How does a small protein grip a helix whose greasy surface is hemmed in by charges? That is the problem posed by the N-terminal helix of the flagellar FliJ protein, where alanines, leucines and a methionine lie among arginines and acidic residues. A binder must cover the nonpolar side chains without leaving the charged ones cut off from both water and a partner.

The target sequence: MNARLRALQALIRLRKMDLDEARSRLSYAMAQETAAQQEVQRLRTEMQQEREQLDVSPASTEAFRNWLPLAENILEKACQELHDAHLVSEQAGAFVVHAKAALQAAEKLLEKQQEQEKIEADRRTQAEMDDLSARCRSAFLELGP

The starting design, an 85-residue minibinder: SLKKYIRKFKKMLRKMAKRSPKVKRRFAEVMKNGVPPSEFLVDLMDVYEGLFTDMKARGDKSKESQAEIKAMKELLKKAAEAIIA

A model of the two together, with the target as the first chain:
Amino acid sequence: MNARLRALQALIRLRKMDLDEARSRLSYAMAQETAAQQEVQRLRTEMQQEREQLDVSPASTEAFRNWLPLAENILEKACQELHDAHLVSEQAGAFVVHAKAALQAAEKLLEKQQEQEKIEADRRTQAEMDDLSARCRSAFLELGP
Amino acid sequence: SLKKYIRKFKKMLRKMAKRSPKVKRRFAEVMKNGVPPSEFLVDLMDVYEGLFTDMKARGDKSKESQAEIKAMKELLKKAAEAIIA
């Protein structure tokens, strides 16, 4: 086994580790995005429930109007956190794609090297068979009647 | 050059071995072999993989440990690329 083949095998191991790490980062980022999405949904549901629970009382309506700007500010911050989490998830996904492409490139180089090794091995075998044929011919010619 | 990257990798391992018996054992395994640098690469990959796996298993999130592992990975990558080119 030559140095180039060993280096390609080592690179493939390294690329597999990179891909596993990228997948772990993506899994974590997706979980964070899901949690942020659930928080936005929770806040939207809360605001809808409070709106549906209004009665004709002026005091109840005024309490809702005073609360609503605070709730909207909290929702805006939650939406920003969801946006940030989505961007992190998108970036993590791009890293997975890149890591997979790098692994596939190294695997193709290994296949190419292995094919070259087979071709060279076949050439050596043919040369040995040619040499054996020449030796058999020479030995045969030295046998006199 | 390949020898430069392998030498730097070994230097980092030697420093880490003073702090960790597990790294000391891995370093001793690698240093027993008197093989050429190109054949040495697989042994160094085994060491790196073990160190990375150990860091992940411990949950070690310190910036120092992560920086050391990252630096070792980059040296191995450069060494492999030097052989492949």

Every gain, loss and tie described here is a computational estimate, and the structures too are computed rather than measured. The binder faces the target with its third and fourth helices. Each change is made in the best binder so far, the incumbent, and judged against it.

## Design 1: The last residue

Binder Ala85 only grazes target Arg4. What does p.Ala85Glu do by placing an acid near that arginine?

Result: The change is predicted to be harmless, and the incumbent stays. Glu85 also just brushes Arg4, perhaps because the chain end is too mobile to hold a salt bridge. Binder Lys77 trades its proximity to target Arg15 for a bridge with target Asp18, without net benefit.

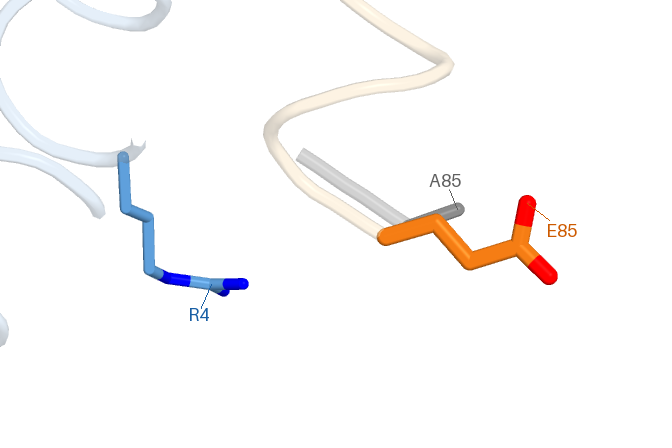
The change p.Ala85Glu beside target Arg4, with the old side chain gray, the new one orange and the target blue. These views use one predicted model apiece and draw its polar contacts as dashes; a bond that most other predictions lack is treated as absent in the text.

## Design 2: Positions 52 and 84

Binder Phe52 rests on target Met17, while binder Ile84 lies against target Ala7 and Leu8 and makes a backbone hydrogen bond to Arg4. How does p.Phe52Pro/p.Ile84Phe fare?

Result: This design is inferior by the score, and no reliable complex emerges. Proline may disrupt helix 3, or the new ring may crowd the end of helix 4; the effects cannot be separated.

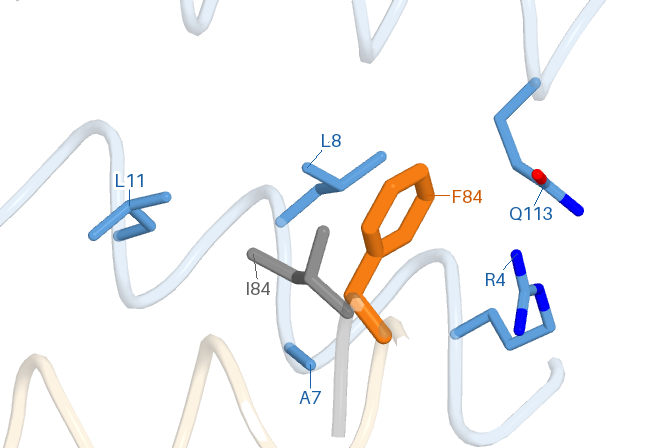
The change p.Ile84Phe with target Arg4, Ala7, Leu8 and Leu11.

## Design 3: A ring at 83

Ile83, on binder helix 4, covers target Ala3 and Ala7. What follows from enlarging it with p.Ile83Phe?

Result: The change is predicted to be harmful. Phe83 covers the same alanines, and new contacts even appear elsewhere, including binder Leu76 against target Leu14. The contacts do not explain the loss.

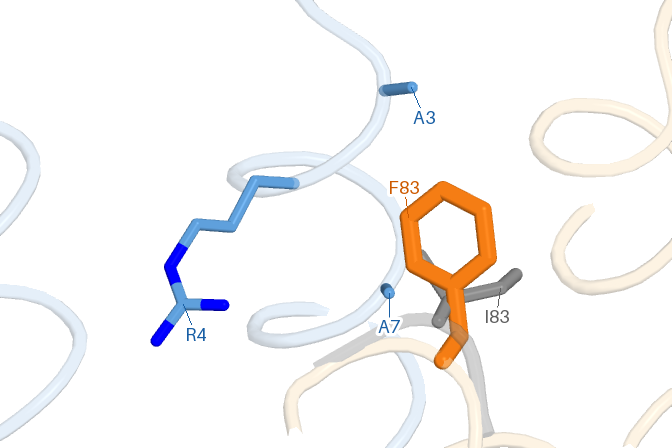
The change p.Ile83Phe with target Ala3, Arg4 and Ala7.

## Design 4: Position 56

Lys56, on binder helix 3, has no lasting contact with the target. What should we expect of p.Lys56Ile?

Result: Superior by the score, this design becomes the incumbent. Ile56 makes no lasting contact either, but binder Lys73 now pairs with target Glu21, binder Leu76 meets target Leu14, and binder Lys77 leaves target Arg15 and lies against Leu11. The effect is presumably indirect, perhaps through the way the binder's helices settle together.

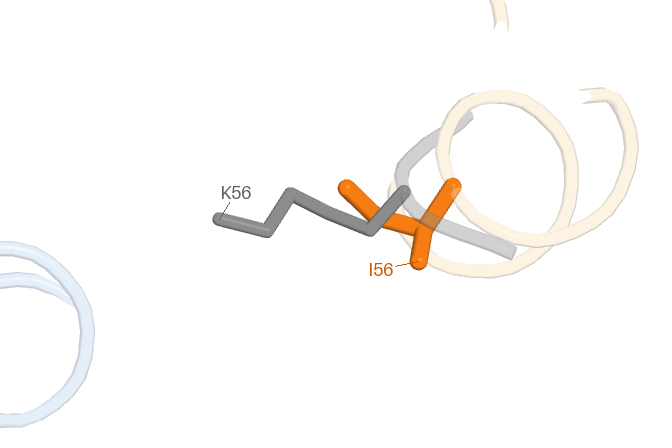
The change p.Lys56Ile, with no target residue near enough to draw.

## Design 5: A ring at 80

Ala80, on binder helix 4, sits against target Ala7 and Leu11. How does this nonpolar patch receive p.Ala80Trp?

Result: The design is far inferior by the score and cannot be placed on the target with confidence. The helices probably approach so closely here that a methyl group fits and an indole ring does not.

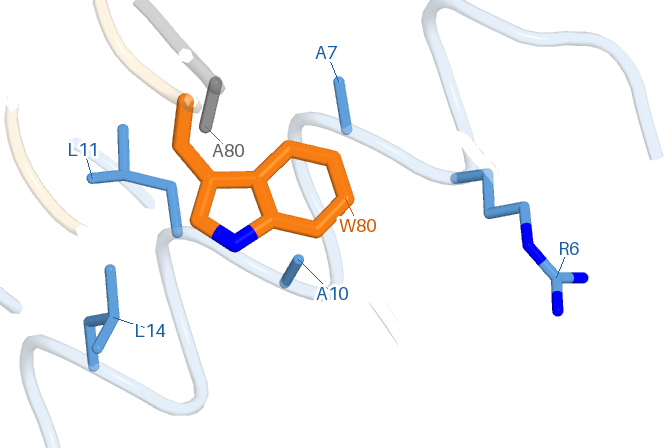
The change p.Ala80Trp among target Ala7, Ala10, Leu11 and Leu14.

## Design 6: The charge at 49

Glu49, on binder helix 3, forms a salt bridge with target Arg13 and touches Met17. What happens when p.Glu49Lys reverses its charge?

Result: The change is predicted to be very harmful, leaving the binder's position uncertain. A likely reason is that attraction to Arg13 gives way to repulsion.

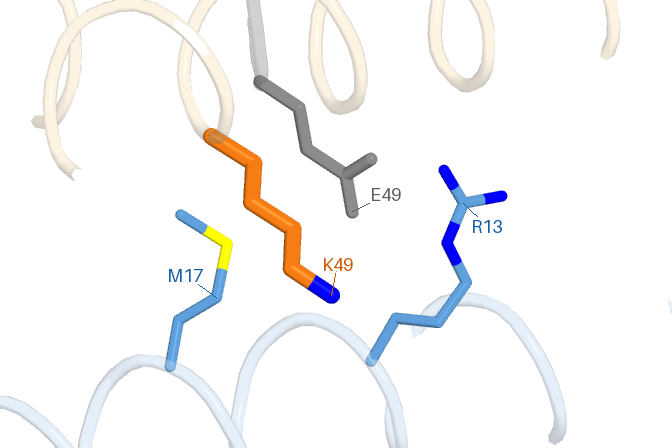
The change p.Glu49Lys, laid onto the earlier design's pose, with target Arg13 and Met17.

## Design 7: Another base at 73

Lys73, on binder helix 4, touches target Leu14 and bridges to Asp18 and Glu21. With the charge kept, does p.Lys73Arg matter?

Result: It is predicted to be helpful, and Arg73 joins Ile56 in the incumbent. The arginine keeps the salt bridges and leans on target Met17 instead of Leu14, while binder Glu49 leaves Met17. Binder Lys70 gains a bridge to target Glu21, although binder Glu74 nears the like-charged target Asp18. The broad guanidinium group may suit this acidic patch.

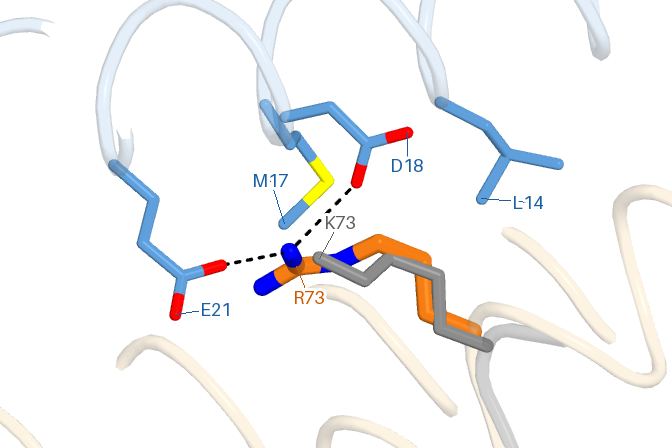
The change p.Lys73Arg with target Leu14, Met17, Asp18 and Glu21.

## Design 8: An amide at 81

Glu81, on binder helix 4, lies along target Leu11 and pairs with Arg15. What comes of p.Glu81Gln, similar in shape but uncharged?

Result: The design ties with the incumbent, which stays. Gln81 retains the Leu11 contact and loses the salt bridge, suggesting that this ion pair adds little, as is common where water competes for the charges.

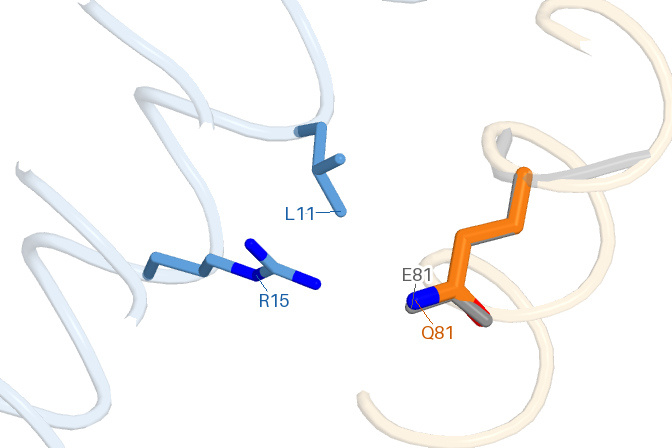
The change p.Glu81Gln with target Leu11 and Arg15.

## Design 9: Positions 39 and 83

In the incumbent, Glu39 on helix 3 pairs with target Arg6, and Ile83 still covers target Ala3 and Ala7. Where does p.Glu39Asp/p.Ile83Lys rank?

Result: The pair is inferior by the score. Both new residues keep the old partners, but binder Met45 loses target Ala10. A charged lysine against alanines may be costly, though the shorter acid could also contribute.

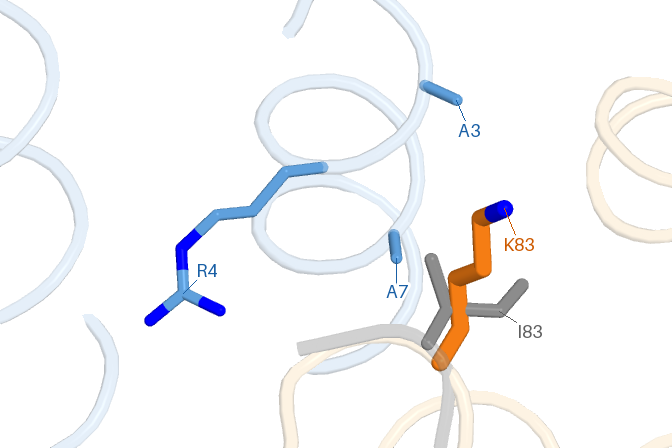
The change p.Ile83Lys with target Ala3, Arg4 and Ala7.

## Design 10: Positions 76 and 84

Binder Leu76 touches target Leu14. Binder Ile84 has its backbone hydrogen bond to target Arg4 and now contacts Ala7, Leu8 and Leu11. How does helix 4 take p.Leu76Ile/p.Ile84His?

Result: Together the changes are predicted to be very harmful, and no dependable pose is found. Polar histidine may suit the leucines poorly, and isoleucine branches closer to the backbone than leucine does. Either could be responsible.

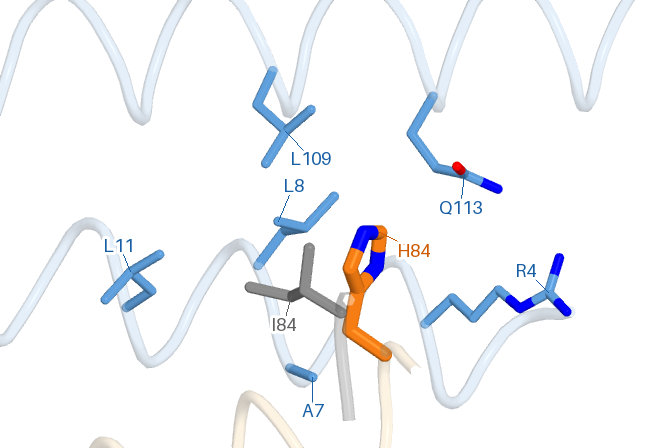
The change p.Ile84His with target Arg4, Ala7, Leu8 and Leu11.

## Design 11: Positions 49 and 52

Binder Glu49 bridges to target Arg13, and binder Phe52 rests on target Met17. What is your forecast for p.Glu49Leu/p.Phe52Gly?

Result: The pair is predicted to be harmless, but is not carried forward. Leu49 finds target Leu14, and Gly52 has no stable partner. Binder Asp43 and Asp46 gain bridges to target Arg6, while binder Leu41 and Met45 lose their hold on the target's alanines. The new contacts seem to offset the lost ones, so an acid at 49 is not indispensable.

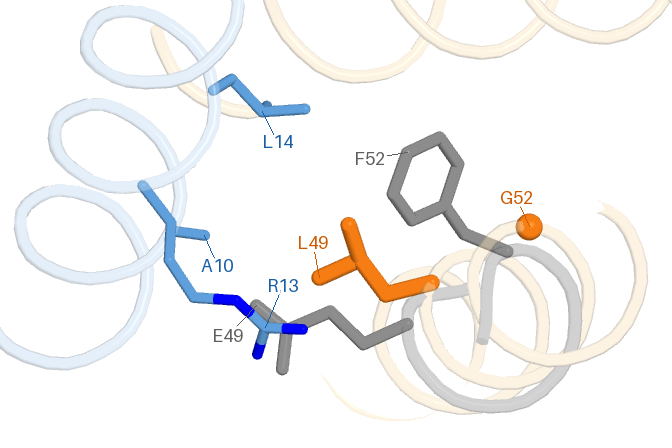
The changes p.Glu49Leu/p.Phe52Gly, with the old binder laid onto the new pose, beside target Ala10, Arg13 and Leu14.

## Design 12: Position 77

Lys77, on binder helix 4, stretches across target Leu11 and Leu14 and pairs with Asp18. How does the wholly nonpolar side chain of p.Lys77Ile compare?

Result: By the score, it is inferior. Ile77 keeps only Leu14, and binder Val42, Met45 and Tyr48 lose contacts while others gain them. Lysine probably does two jobs here, covering leucines with its hydrocarbon stem and reaching the acid with its tip.

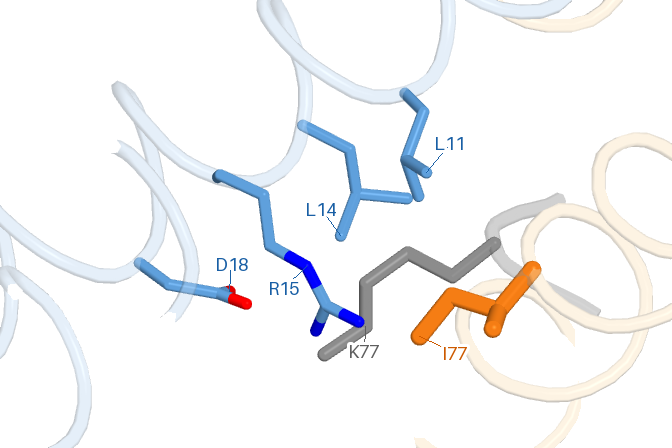
The change p.Lys77Ile with target Leu11, Leu14, Arg15 and Asp18.

## Design 13: Position 70

Lys70, also on binder helix 4, forms a salt bridge with target Glu21. What does removing its charge with p.Lys70Met do?

Result: The score is essentially unchanged, and the incumbent stands. Met70 scarcely reaches Glu21. This peripheral bridge appears dispensable, perhaps because binder Arg73 already serves the same acid.

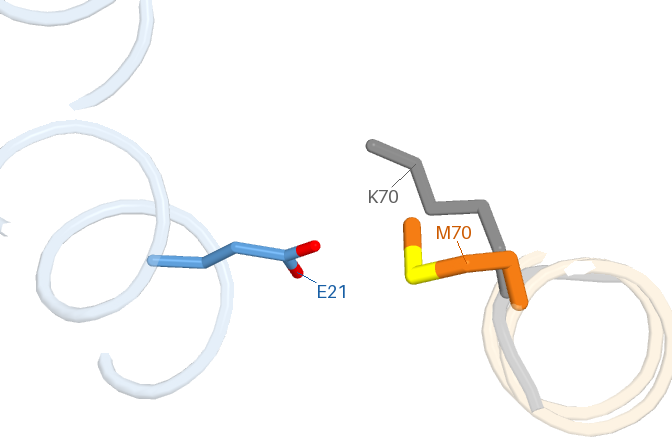
The change p.Lys70Met beside target Glu21.

## Design 14: A smaller residue at 52

The incumbent's Phe52 still lies on target Met17. What happens with p.Phe52Val alone?

Result: This change is predicted to be harmless, though it is not adopted. Val52 only skims Met17. Binder Arg73 gains target Leu14 as binder Tyr48 loses it, and binder Ala80 gains target Ala7. As the glycine variant suggests, the ring seems optional.

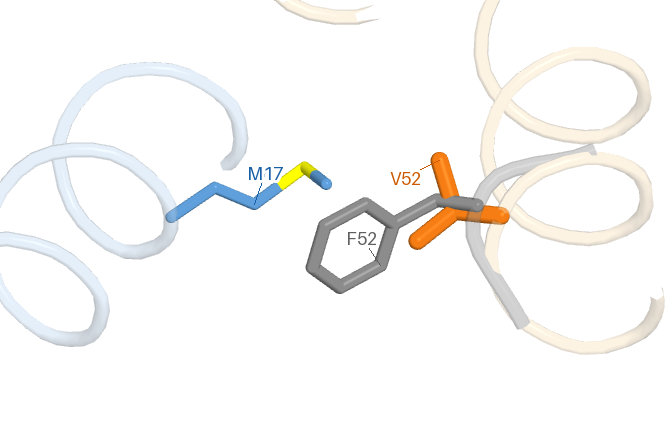
The change p.Phe52Val beside target Met17.

## Design 15: A ring at 39

Binder Glu39 pairs with target Arg6. Arginine can partner aromatic rings as well as acids, so how does p.Glu39Trp do?

Result: The design is inferior by the score. Trp39 does lie against Arg6, but this packing apparently fails to repay the lost charge attraction.

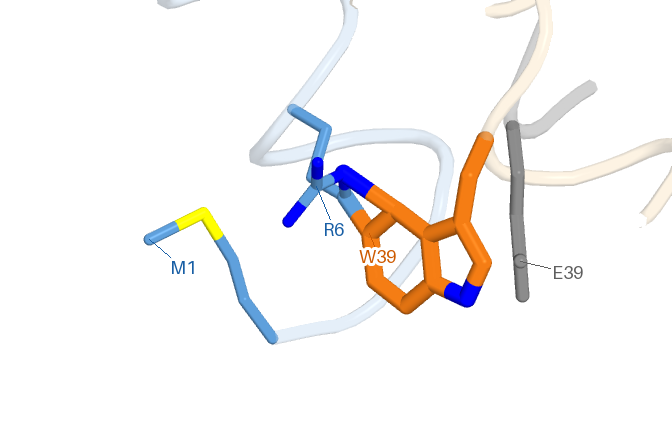
The change p.Glu39Trp with target Met1 and Arg6.

## Design 16: Positions 46 and 73

Asp46, on binder helix 3, bridges to target Arg13. Binder Arg73 touches target Met17 and pairs with Asp18 and Glu21. What do you expect from p.Asp46Leu/p.Arg73Lys?

Result: This design is superior by the score and becomes the incumbent. Leu46 only brushes target Arg6, Ala10 and Arg13, and Lys73 keeps the salt bridges without the Met17 contact. Helix 3 engages differently: its Val42 gains target Ala3, its Asp43 pairs with target Arg6 and its Phe52 reaches target Leu14, while its Leu41 and Met45 leave the target's alanines. Since arginine outranks lysine at 73 when tested alone, Leu46 may be behind the gain, but no design isolates it.

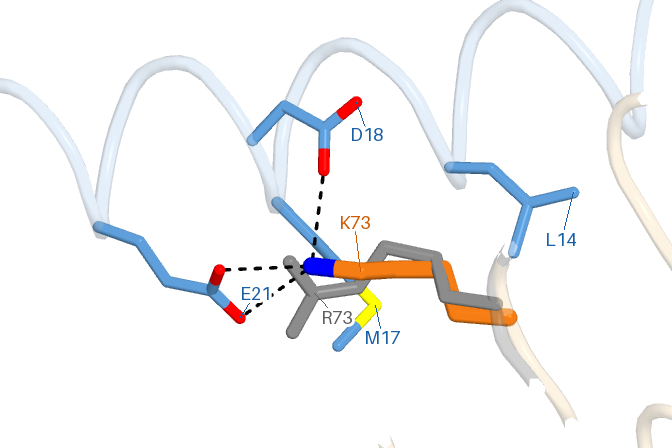
The change p.Arg73Lys with target Leu14, Met17, Asp18 and Glu21.

## Design 17: Histidine at 49

Binder Glu49 still pairs with target Arg13. How does the new incumbent respond to p.Glu49His?

Result: The variant is far inferior by the score, with no trustworthy placement on the target. Histidine presumably gives up the salt bridge without offering the nonpolar packing that leucine finds here, and binder Asp46 is no longer there to partner Arg13.

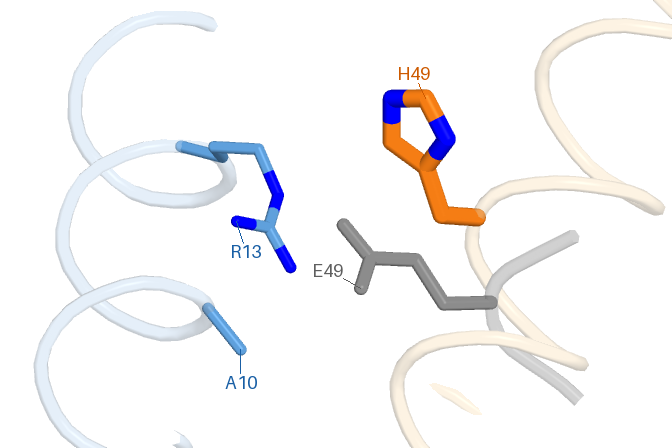
The change p.Glu49His, laid onto the earlier design's pose, with target Ala10 and Arg13.

## Design 18: Positions 52 and 81

Binder Phe52 now covers target Leu14 and Met17, and binder Glu81 touches target Leu11 and bridges to Arg15. What follows from p.Phe52Tyr/p.Glu81Asp, which adds a hydroxyl and shortens an acid?

Result: The pair is predicted to be very harmful, and the modelled complex is unreliable. Tyrosine may bury its hydroxyl against nonpolar residues. Aspartate favors helices less and may miss the Leu11 contact that glutamate and glutamine share. Neither change can be blamed alone.

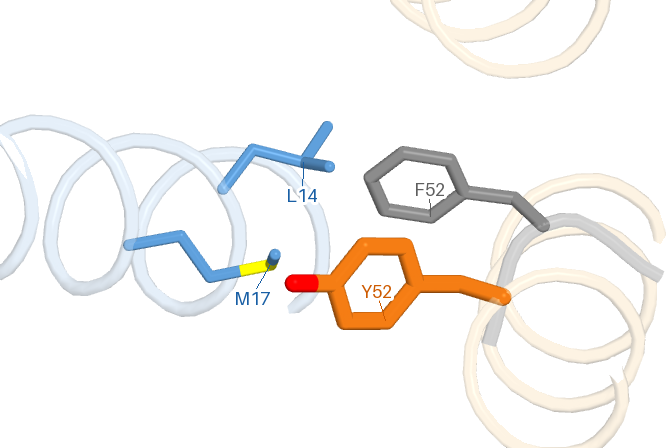
The change p.Phe52Tyr, laid onto the earlier design's pose, with target Leu14 and Met17.

## What does this target want?

The best binder overall is design 16, far superior to the start by the score and with a confidently predicted interface. Because position 73 has returned to lysine, it differs from the start only by p.Asp46Leu/p.Lys56Ile.

Its sequence: SLKKYIRKFKKMLRKMAKRSPKVKRRFAEVMKNGVPPSEFLVDLMLVYEGLFTDMIARGDKSKESQAEIKAMKELLKKAAEAIIA

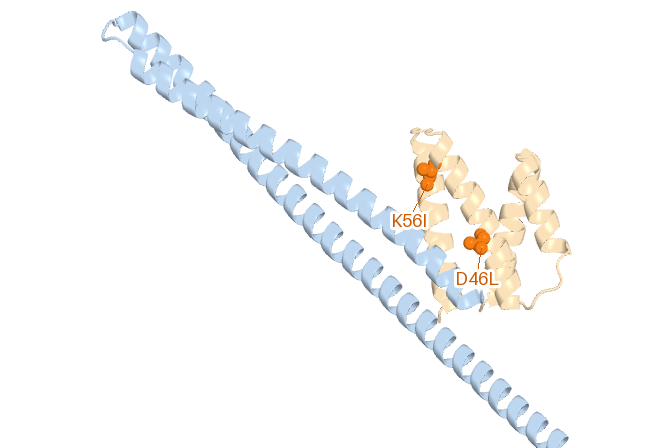
The whole final complex, with the target pale blue, the binder pale orange and the side chains that differ from the start as orange spheres.

The predictions favor a closely fitted nonpolar face on binder helix 4: Leu76 on target Leu14, a small Ala80 against target Ala7 and Leu11, and aliphatic Ile83 and Ile84 over the target's first helical turns. On helix 3, Val42 and Phe52 extend the packing, although valine also serves at 52. Nonpolar residues with little direct contact are favored too, at 56 and, in company with Lys73, at 46.

Around this core, the predictions favor complementary charges. Binder Asp43 and Glu49 meet target Arg6 and Arg13, a base at binder position 73 meets target Asp18 and Glu21, and binder Lys77 supplies both packing and charge. The charges at binder positions 70 and 81 can each be spared.

They disfavor tryptophan at binder positions 39 and 80, phenylalanine at 83, isoleucine at 77, and lysine or histidine at 49. Proline or tyrosine at 52, lysine at 83 and rings at 84 are suspect as well, but that evidence comes only from paired changes, whose other halves may share the cost.